The target is a PD(D/E)XK endonuclease domain-containing protein from Bacillales.

Target sequence: MQLEYSSNHAHITGDFAEHLLLYWLSKNGYECIHVRHIGVDIIASKDGKRIGISVKSRSRKEGKSDYGITMNNPTKHIEKVRKTCENFDCEKYFAFVIDQMGVIKVILTPLKVVEESYRISEKSSQDWNIRRFEADIRTMIFELKW

Starting minibinder sequence: SVVDLNELPPDVKRAFLRILRLVFVEGTDDYEEAIAAVEKFLAAASKVDMDLVKGLARMNRGFLAFFRRGLEEDRRRRARQ

Predicted complex (target, then binder):
Amino acid sequence: MQLEYSSNHAHITGDFAEHLLLYWLSKNGYECIHVRHIGVDIIASKDGKRIGISVKSRSRKEGKSDYGITMNNPTKHIEKVRKTCENFDCEKYFAFVIDQMGVIKVILTPLKVVEESYRISEKSSQDWNIRRFEADIRTMIFELKW
Amino acid sequence: SVVDLNELPPDVKRAFLRILRLVFVEGTDDYEEAIAAVEKFLAAASKVDMDLVKGLARMNRGFLAFFRRGLEEDRRRRARQ
């Protein structure tokens, strides 16, 4: 971490988002491990199924639409998720945590849904519209109305 | 599944909404501000015997340690100047 350290908001928003997902998962009967230094942020288990989750979030300060999120290095990021989930025998998931006009949504979706929705970019970033993930029946949604 | 924060006692709701605004609306990069908001929420929450409030308090205690680590790392980075 070098000169980019001056932008703390991504870390603050990301850390909060991870704990909000832990709250939701725990409330729904998952046993969870919050992890560091591997390709996912949370490993959760329920009913004999283990999932590995990479958590993405953003604030309105980033100027994105209510449904937009930027994925940095998407090919590399997804490769890390795959490798980690293979190592820990987890099904592969992303979670997206954003504010949508007075509703904080936590959107938990299989990697397969992301890959069916987008041709994954080899560029340094790719913008995704989480509406595509919300529409899929395989996606789980938690809402905080505020 | 939906949690409606309008069900919270007014003081608890106000304190939690401040955290959400700092994190998701303003996008604060000030760890001290975020920690203070969380501590104020926990103080208000400690006076209330309500399952939703207890759950939110548990969540907020969990990430408070992360925010304190972030503050320490931020201070070290600035001290290298």

All structures and binding effects here come from computation, and none has been measured.

## Met59 to Trp

Tested for binding in the model, the Met59 to Trp mutant shows a large loss against the starting design, our first incumbent. Met59, in the binder's third helix, nestles among target Phe16, His19, Leu20 and Tyr23. Trp reaches the same residues, but other contacts disappear, including the one between binder Phe16 and target Phe16. The rigid indole is probably too bulky to let its neighbours settle.

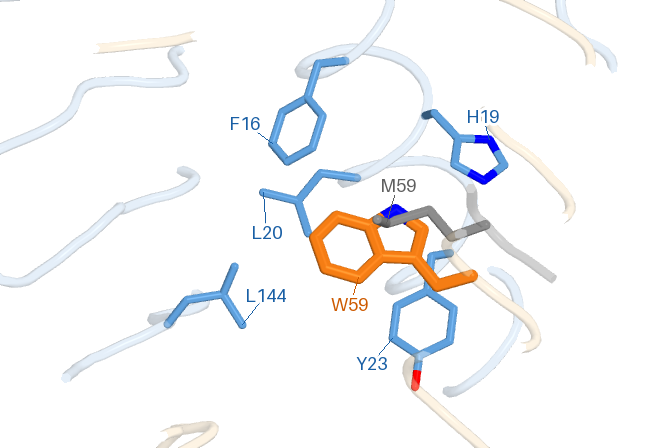
Met59 to Trp, with the old side chain gray, the new one orange, and target Phe16, His19, Leu20 and Tyr23 blue. In every panel, a dashed line is a polar contact in that particular model; the description keeps to bonds found in a majority of the models.

## Phe41 to Tyr, Phe66 to Thr

The predicted outcome of Phe41 to Tyr with Phe66 to Thr is a large loss of binding. In the incumbent, Phe41 in the second helix has no stable target contact, while Phe66 in the third lies against target Asp15, His19, His34 and Arg36. The mutant cannot be placed reliably on the target, so contacts cannot tell us which mutation is responsible.

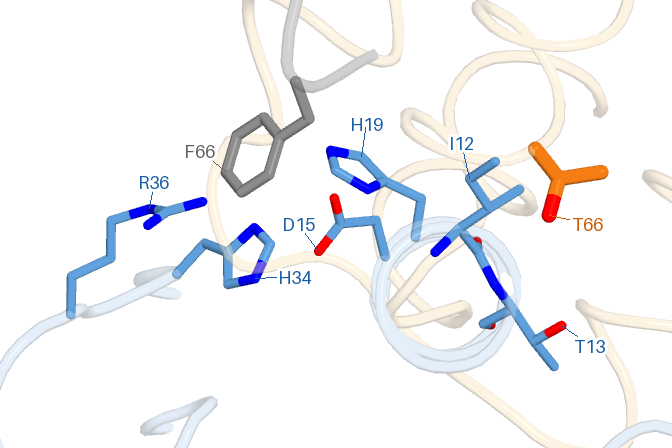
Phe66 to Thr, with the mutant overlaid on the earlier pose, near target Asp15, His19, His34 and Arg36.

## Asn6 to Arg

The Asn6 to Arg mutant's affinity is estimated to be close to the incumbent's, so it is not kept. Neither side chain at this binder loop position holds a lasting contact with the target, and the added charge apparently finds no partner.

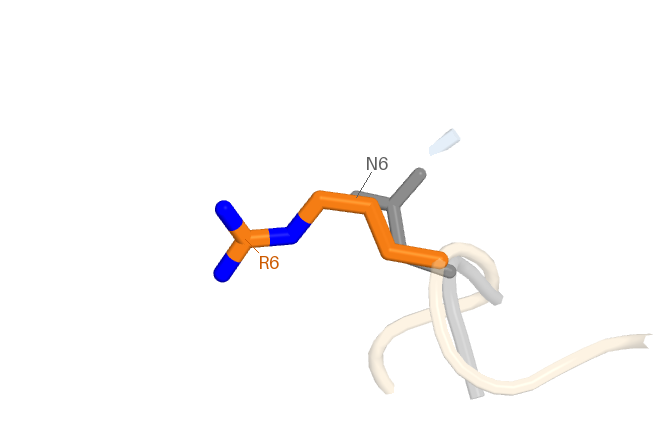
Asn6 to Arg, with no target residue near enough to draw.

## Thr28 to Trp, Arg77 to Ile

For Thr28 to Trp with Arg77 to Ile, modelled binding falls far below the incumbent's. Binder loop residue 28 touches target Ile12 either way. In the third helix, Ile cannot replace Arg77's hydrogen bond to target Asn8, and binder Asp29 also lets go of Asn8. Crowding in the loop, the missing polar group, or both could be responsible.

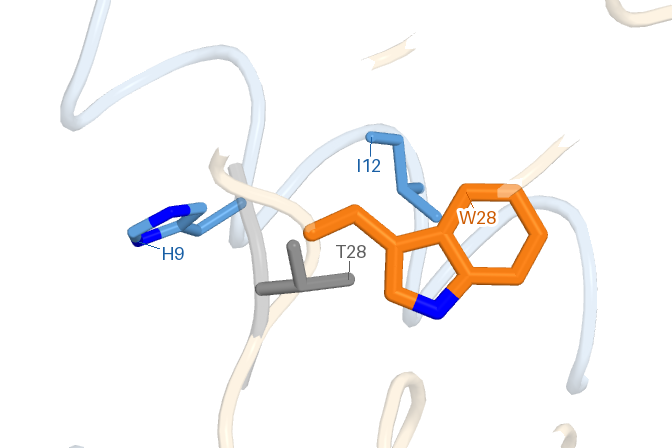
Thr28 to Trp beside target His9 and Ile12.

## Leu5 to Glu

Leu5 to Glu results in a large predicted loss of binding. Leu5 follows the binder's short opening strand, resting against target Leu144, Lys145 and Trp146 and bonding backbone to backbone with Lys145. Glu retains only the Leu144 contact, and binder Ser1 loses its pairing with target Ile141 and Glu143. A carboxylate likely suits this greasy spot poorly and loosens the strand.

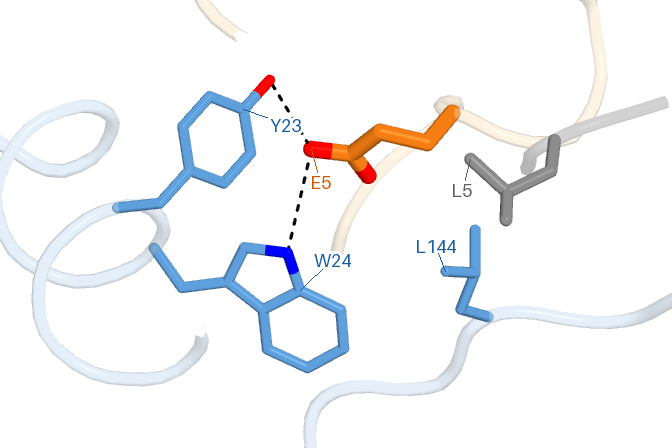
Leu5 to Glu, with the old binder overlaid on the new pose, near target Tyr23, Trp24 and Leu144.

## Phe24 to Arg

Estimated affinity for the Phe24 to Arg mutant is lower than the incumbent's. Phe24, near the end of the binder's first helix, sits among target Thr13, Phe16, Val97, Asp99 and Ile104, with a backbone hydrogen bond to target Arg60. Arg forms a salt bridge with Asp99 but gives up that bond and most of the packing. The charge pair seems a poor trade for a well-enclosed ring.

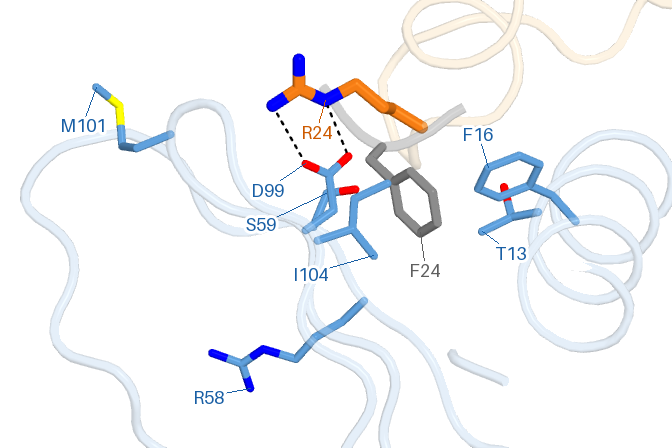
Phe24 to Arg among target Thr13, Phe16, Asp99 and Ile104.

## Val23 to Met, Phe24 to His

When binding is computed for Val23 to Met with Phe24 to His, the result is a loss relative to the incumbent. Met23 shifts its packing from target Thr13 to Ile12 while staying on Phe16. His24 keeps much of the old ring's surroundings and bonds to the backbone of target Asp99, but loses target Thr13 and Arg60. Binder Phe16 and Ile19 also leave target Phe16. The first helix probably sits less snugly, though neither mutation can be singled out.

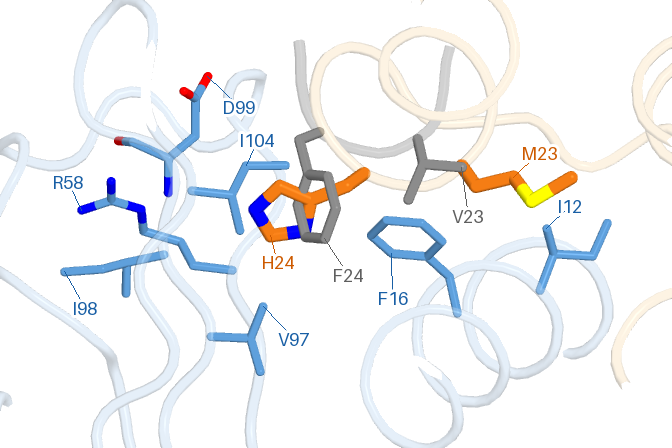
Val23 to Met and Phe24 to His near target Ile12, Phe16, Val97, Asp99 and Ile104.

## Phe66 to Thr

The outcome of Phe66 to Thr alone is a large predicted gain in binding, and this mutant becomes the incumbent. Thr gives up the ring's contacts with target His34 and Arg36, stays against Asp15 and hydrogen bonds to His19. Elsewhere, binder Asn6 reaches target Trp146, and binder Gly27 and Asp29 gain hydrogen bonds to target Lys61 and His9, respectively.

A small hydroxyl side chain plausibly suits this polar patch better than a phenyl ring. The result also implicates Phe41 to Tyr in the earlier double mutant's loss, perhaps through an effect on the binder's own fold.

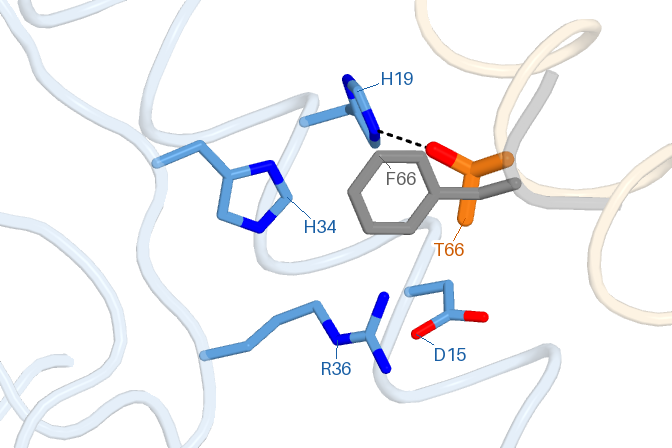
Phe66 to Thr facing target Asp15, His19, His34 and Arg36.

## Ala34 to Val, Phe67 to Leu

With Ala34 to Val and Phe67 to Leu, affinity is estimated to be higher than the incumbent's, so both are carried forward alongside Thr66. In the binder's second helix, Val34 reaches target Ile12, which Ala did not. In the third, Leu67 keeps the ring's contact with that same residue. Binder Asp29 also engages target Asn8 and His9 more fully. Enlarging one side chain while trimming another may improve the fit around Ile12, but the credit belongs to the pair.

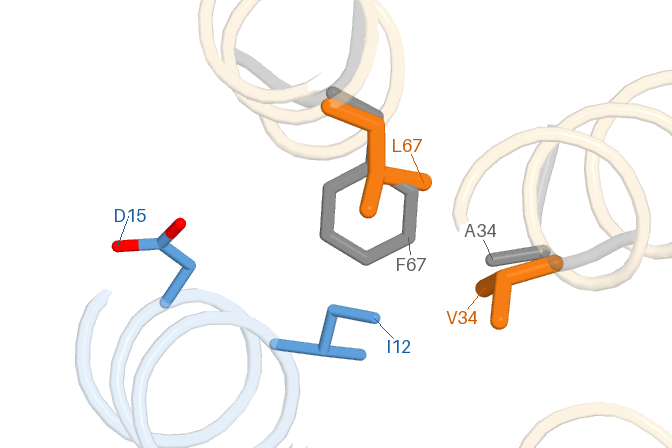
Ala34 to Val and Phe67 to Leu near target Ile12 and Asp15.

## Arg77 to Trp

In modelled binding, the Arg77 to Trp mutant comes out level with the incumbent, which stays. The binder's third helix exchanges a hydrogen bond to target Asn8 for packing against target Gln2. Either these offset each other or neither matters much.

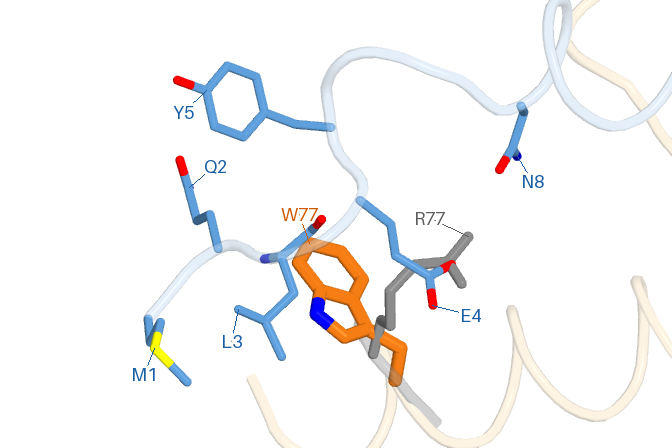
Arg77 to Trp near target Gln2, Tyr5 and Asn8.

## Val3 to Ile, Tyr31 to Pro

Val3 to Ile with Tyr31 to Pro brings no real change in predicted binding and is not kept. Ile3 preserves the binder strand's pairing and adds a contact with target Tyr23. Pro31, in the second helix, only grazes target Asn8 and Ile12, where Tyr rested against both. The binder also loses its bonds to target Lys61 and picks up target Glu62, so gains and losses may cancel.

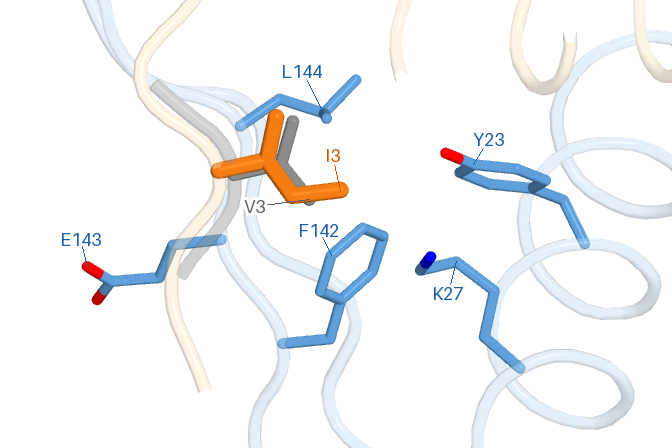
Val3 to Ile beside target Tyr23, Phe142 and Leu144.

## Val2 to Thr, Tyr31 to Phe

The mutant carrying Val2 to Thr and Tyr31 to Phe has an estimated affinity near the incumbent's and does not replace it. Binder Thr2 still lies against target Lys145, and binder Phe31 against target Asn8 and Ile12. Both mutations largely preserve shape, which may explain the tie. The bonds to target Lys61 vanish again without evident cost.

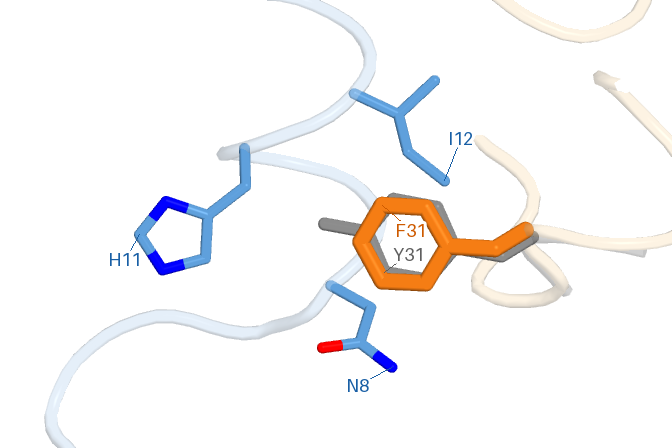
Tyr31 to Phe beside target Asn8, His11 and Ile12.

## Leu17 to Phe, Asp29 to Ser

Computed binding for Leu17 to Phe with Asp29 to Ser is on a par with the incumbent's, and neither is retained. Phe17, in the binder's first helix, meets target Trp146 as Leu did. Ser29, in the following loop, loses the salt bridge to target Lys61 but keeps backbone-mediated hydrogen bonds with target Asn8 and His9. The charge at 29 looks dispensable, at least in this combination.

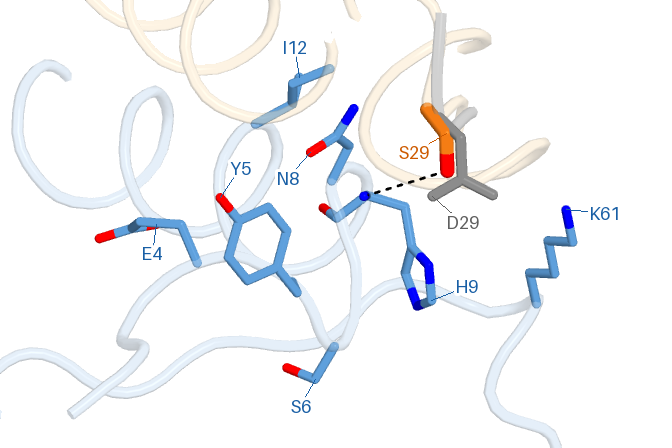
Asp29 to Ser near target Asn8, His9 and Lys61.

## Glu73 to Ser

The predicted outcome of Glu73 to Ser is essentially unchanged binding, so the incumbent stands. Glu73, in the binder's third helix, forms a salt bridge with target Arg36, whereas Ser makes no lasting contact. Surface charge pairs often contribute little because water competes for both partners, which may apply here.

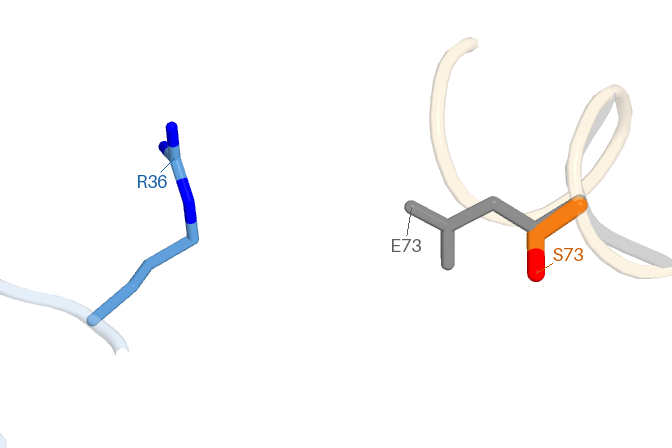
Glu73 to Ser opposite target Arg36.

## Met59 to Leu

The Met59 to Leu mutant's affinity is expected to be about the same as the incumbent's, and Met stays. Leu touches the same target residues: Phe16, His19, Leu20 and Tyr23. Taken with the Trp result in the starting design, this suggests a site that accepts medium-sized hydrophobic side chains but has limited room.

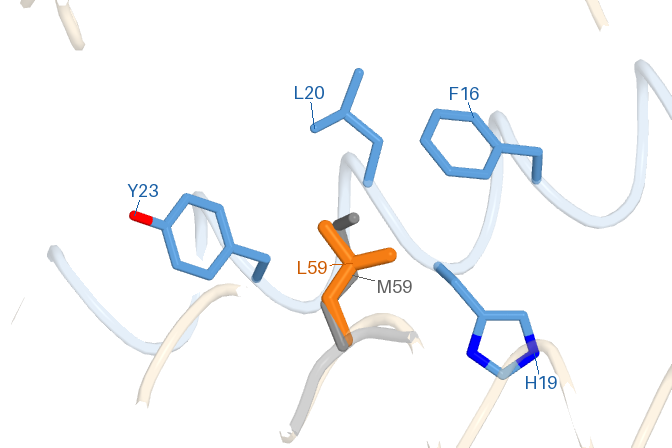
Met59 to Leu among target Phe16, His19, Leu20 and Tyr23.

## Arg69 to Glu, Asp74 to Glu

For Arg69 to Glu with Asp74 to Glu, the binding prediction is a tie with the incumbent, which remains. Both sit in the binder's third helix. Glu69 replaces a like-charge encounter with target Arg36 by a salt bridge, while Glu74 maintains the hydrogen bond to target Asn8. The contacts look better, yet pairing with Arg36 again seems to count for little.

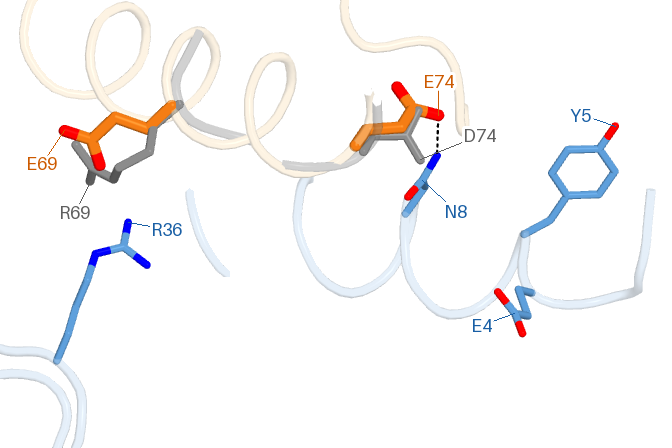
Arg69 to Glu and Asp74 to Glu near target Asn8 and Arg36.

## Leu67 to Tyr

Leu67 to Tyr leads to a predicted loss of binding against the incumbent. Tyr still touches target Ile12 and adds a hydrogen bond to its backbone, but the binder's loop loses bonds from Gly27 to target Lys61 and from Asp29 to target His9. The larger ring may disturb the fit around Ile12, consistent with the earlier gain when Leu replaced Phe alongside Val34.

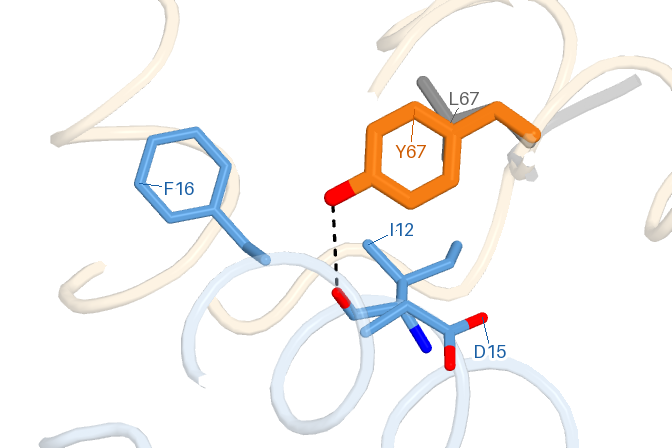
Leu67 to Tyr beside target Ile12, Asp15 and Phe16.

## Val3 to Ile

With Val3 to Ile alone, estimated affinity is close to the incumbent's, so Val stays. Ile keeps the packing against target Phe142 and Leu144 and the backbone pairing with target Glu143 and Lys145. It also reaches target Tyr23 and Lys27, to no apparent benefit. This suggests that Tyr31 to Pro was roughly neutral in the earlier pair too.

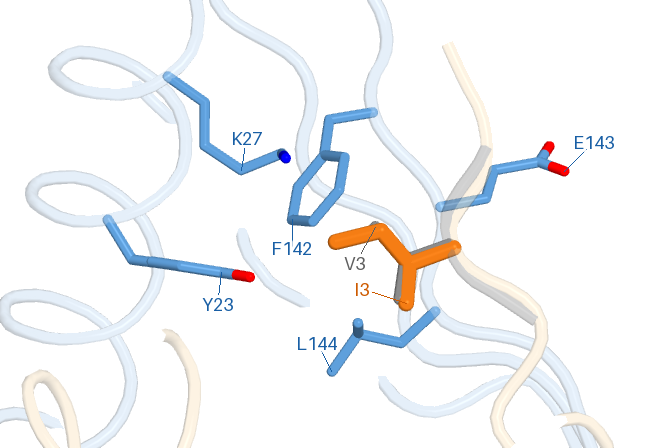
Val3 to Ile near target Tyr23, Lys27, Phe142 and Leu144.

## What the predictions favor

The best design carries Ala34 to Val, Phe66 to Thr and Phe67 to Leu. It is predicted to bind far better than the start, with a confidently modelled interface.

Its sequence: SVVDLNELPPDVKRAFLRILRLVFVEGTDDYEEVIAAVEKFLAAASKVDMDLVKGLARMNRGFLATLRRGLEEDRRRRARQ

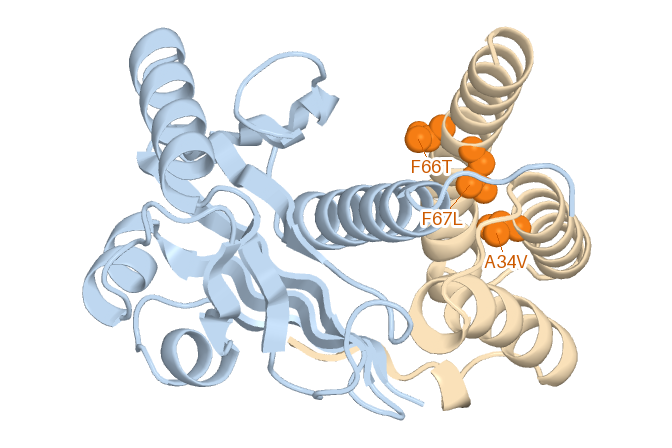
The whole final complex, with the target pale blue, the binder pale orange, and side chains that differ from the start as orange spheres.

The predictions favor a short binder strand paired with target Ile141 through Lys145, followed by a hydrophobic anchor, Leu5. Around target Phe16, they favor a nonpolar ring at binder position 24 and a medium-sized hydrophobic residue, Met or Leu, at 59. The clearest gain comes from small, polar Thr at binder position 66, facing target Asp15 and His19. Around target Ile12, the preferred combination is the binder's aliphatic Val34 and Leu67, with the loop at 29 hydrogen bonded to target Asn8 and His9.

Binder positions 2, 3, 6, 17 and 31 appear tolerant of the mutations tried, and salt bridges to target Arg36 or Lys61 offer little predicted advantage. The models disfavor charge in the hydrophobic anchors, as with Glu at 5 or Arg at 24, and bulky rings where a smaller side chain fits, as with Trp at 59, Phe at 66 or Tyr at 67.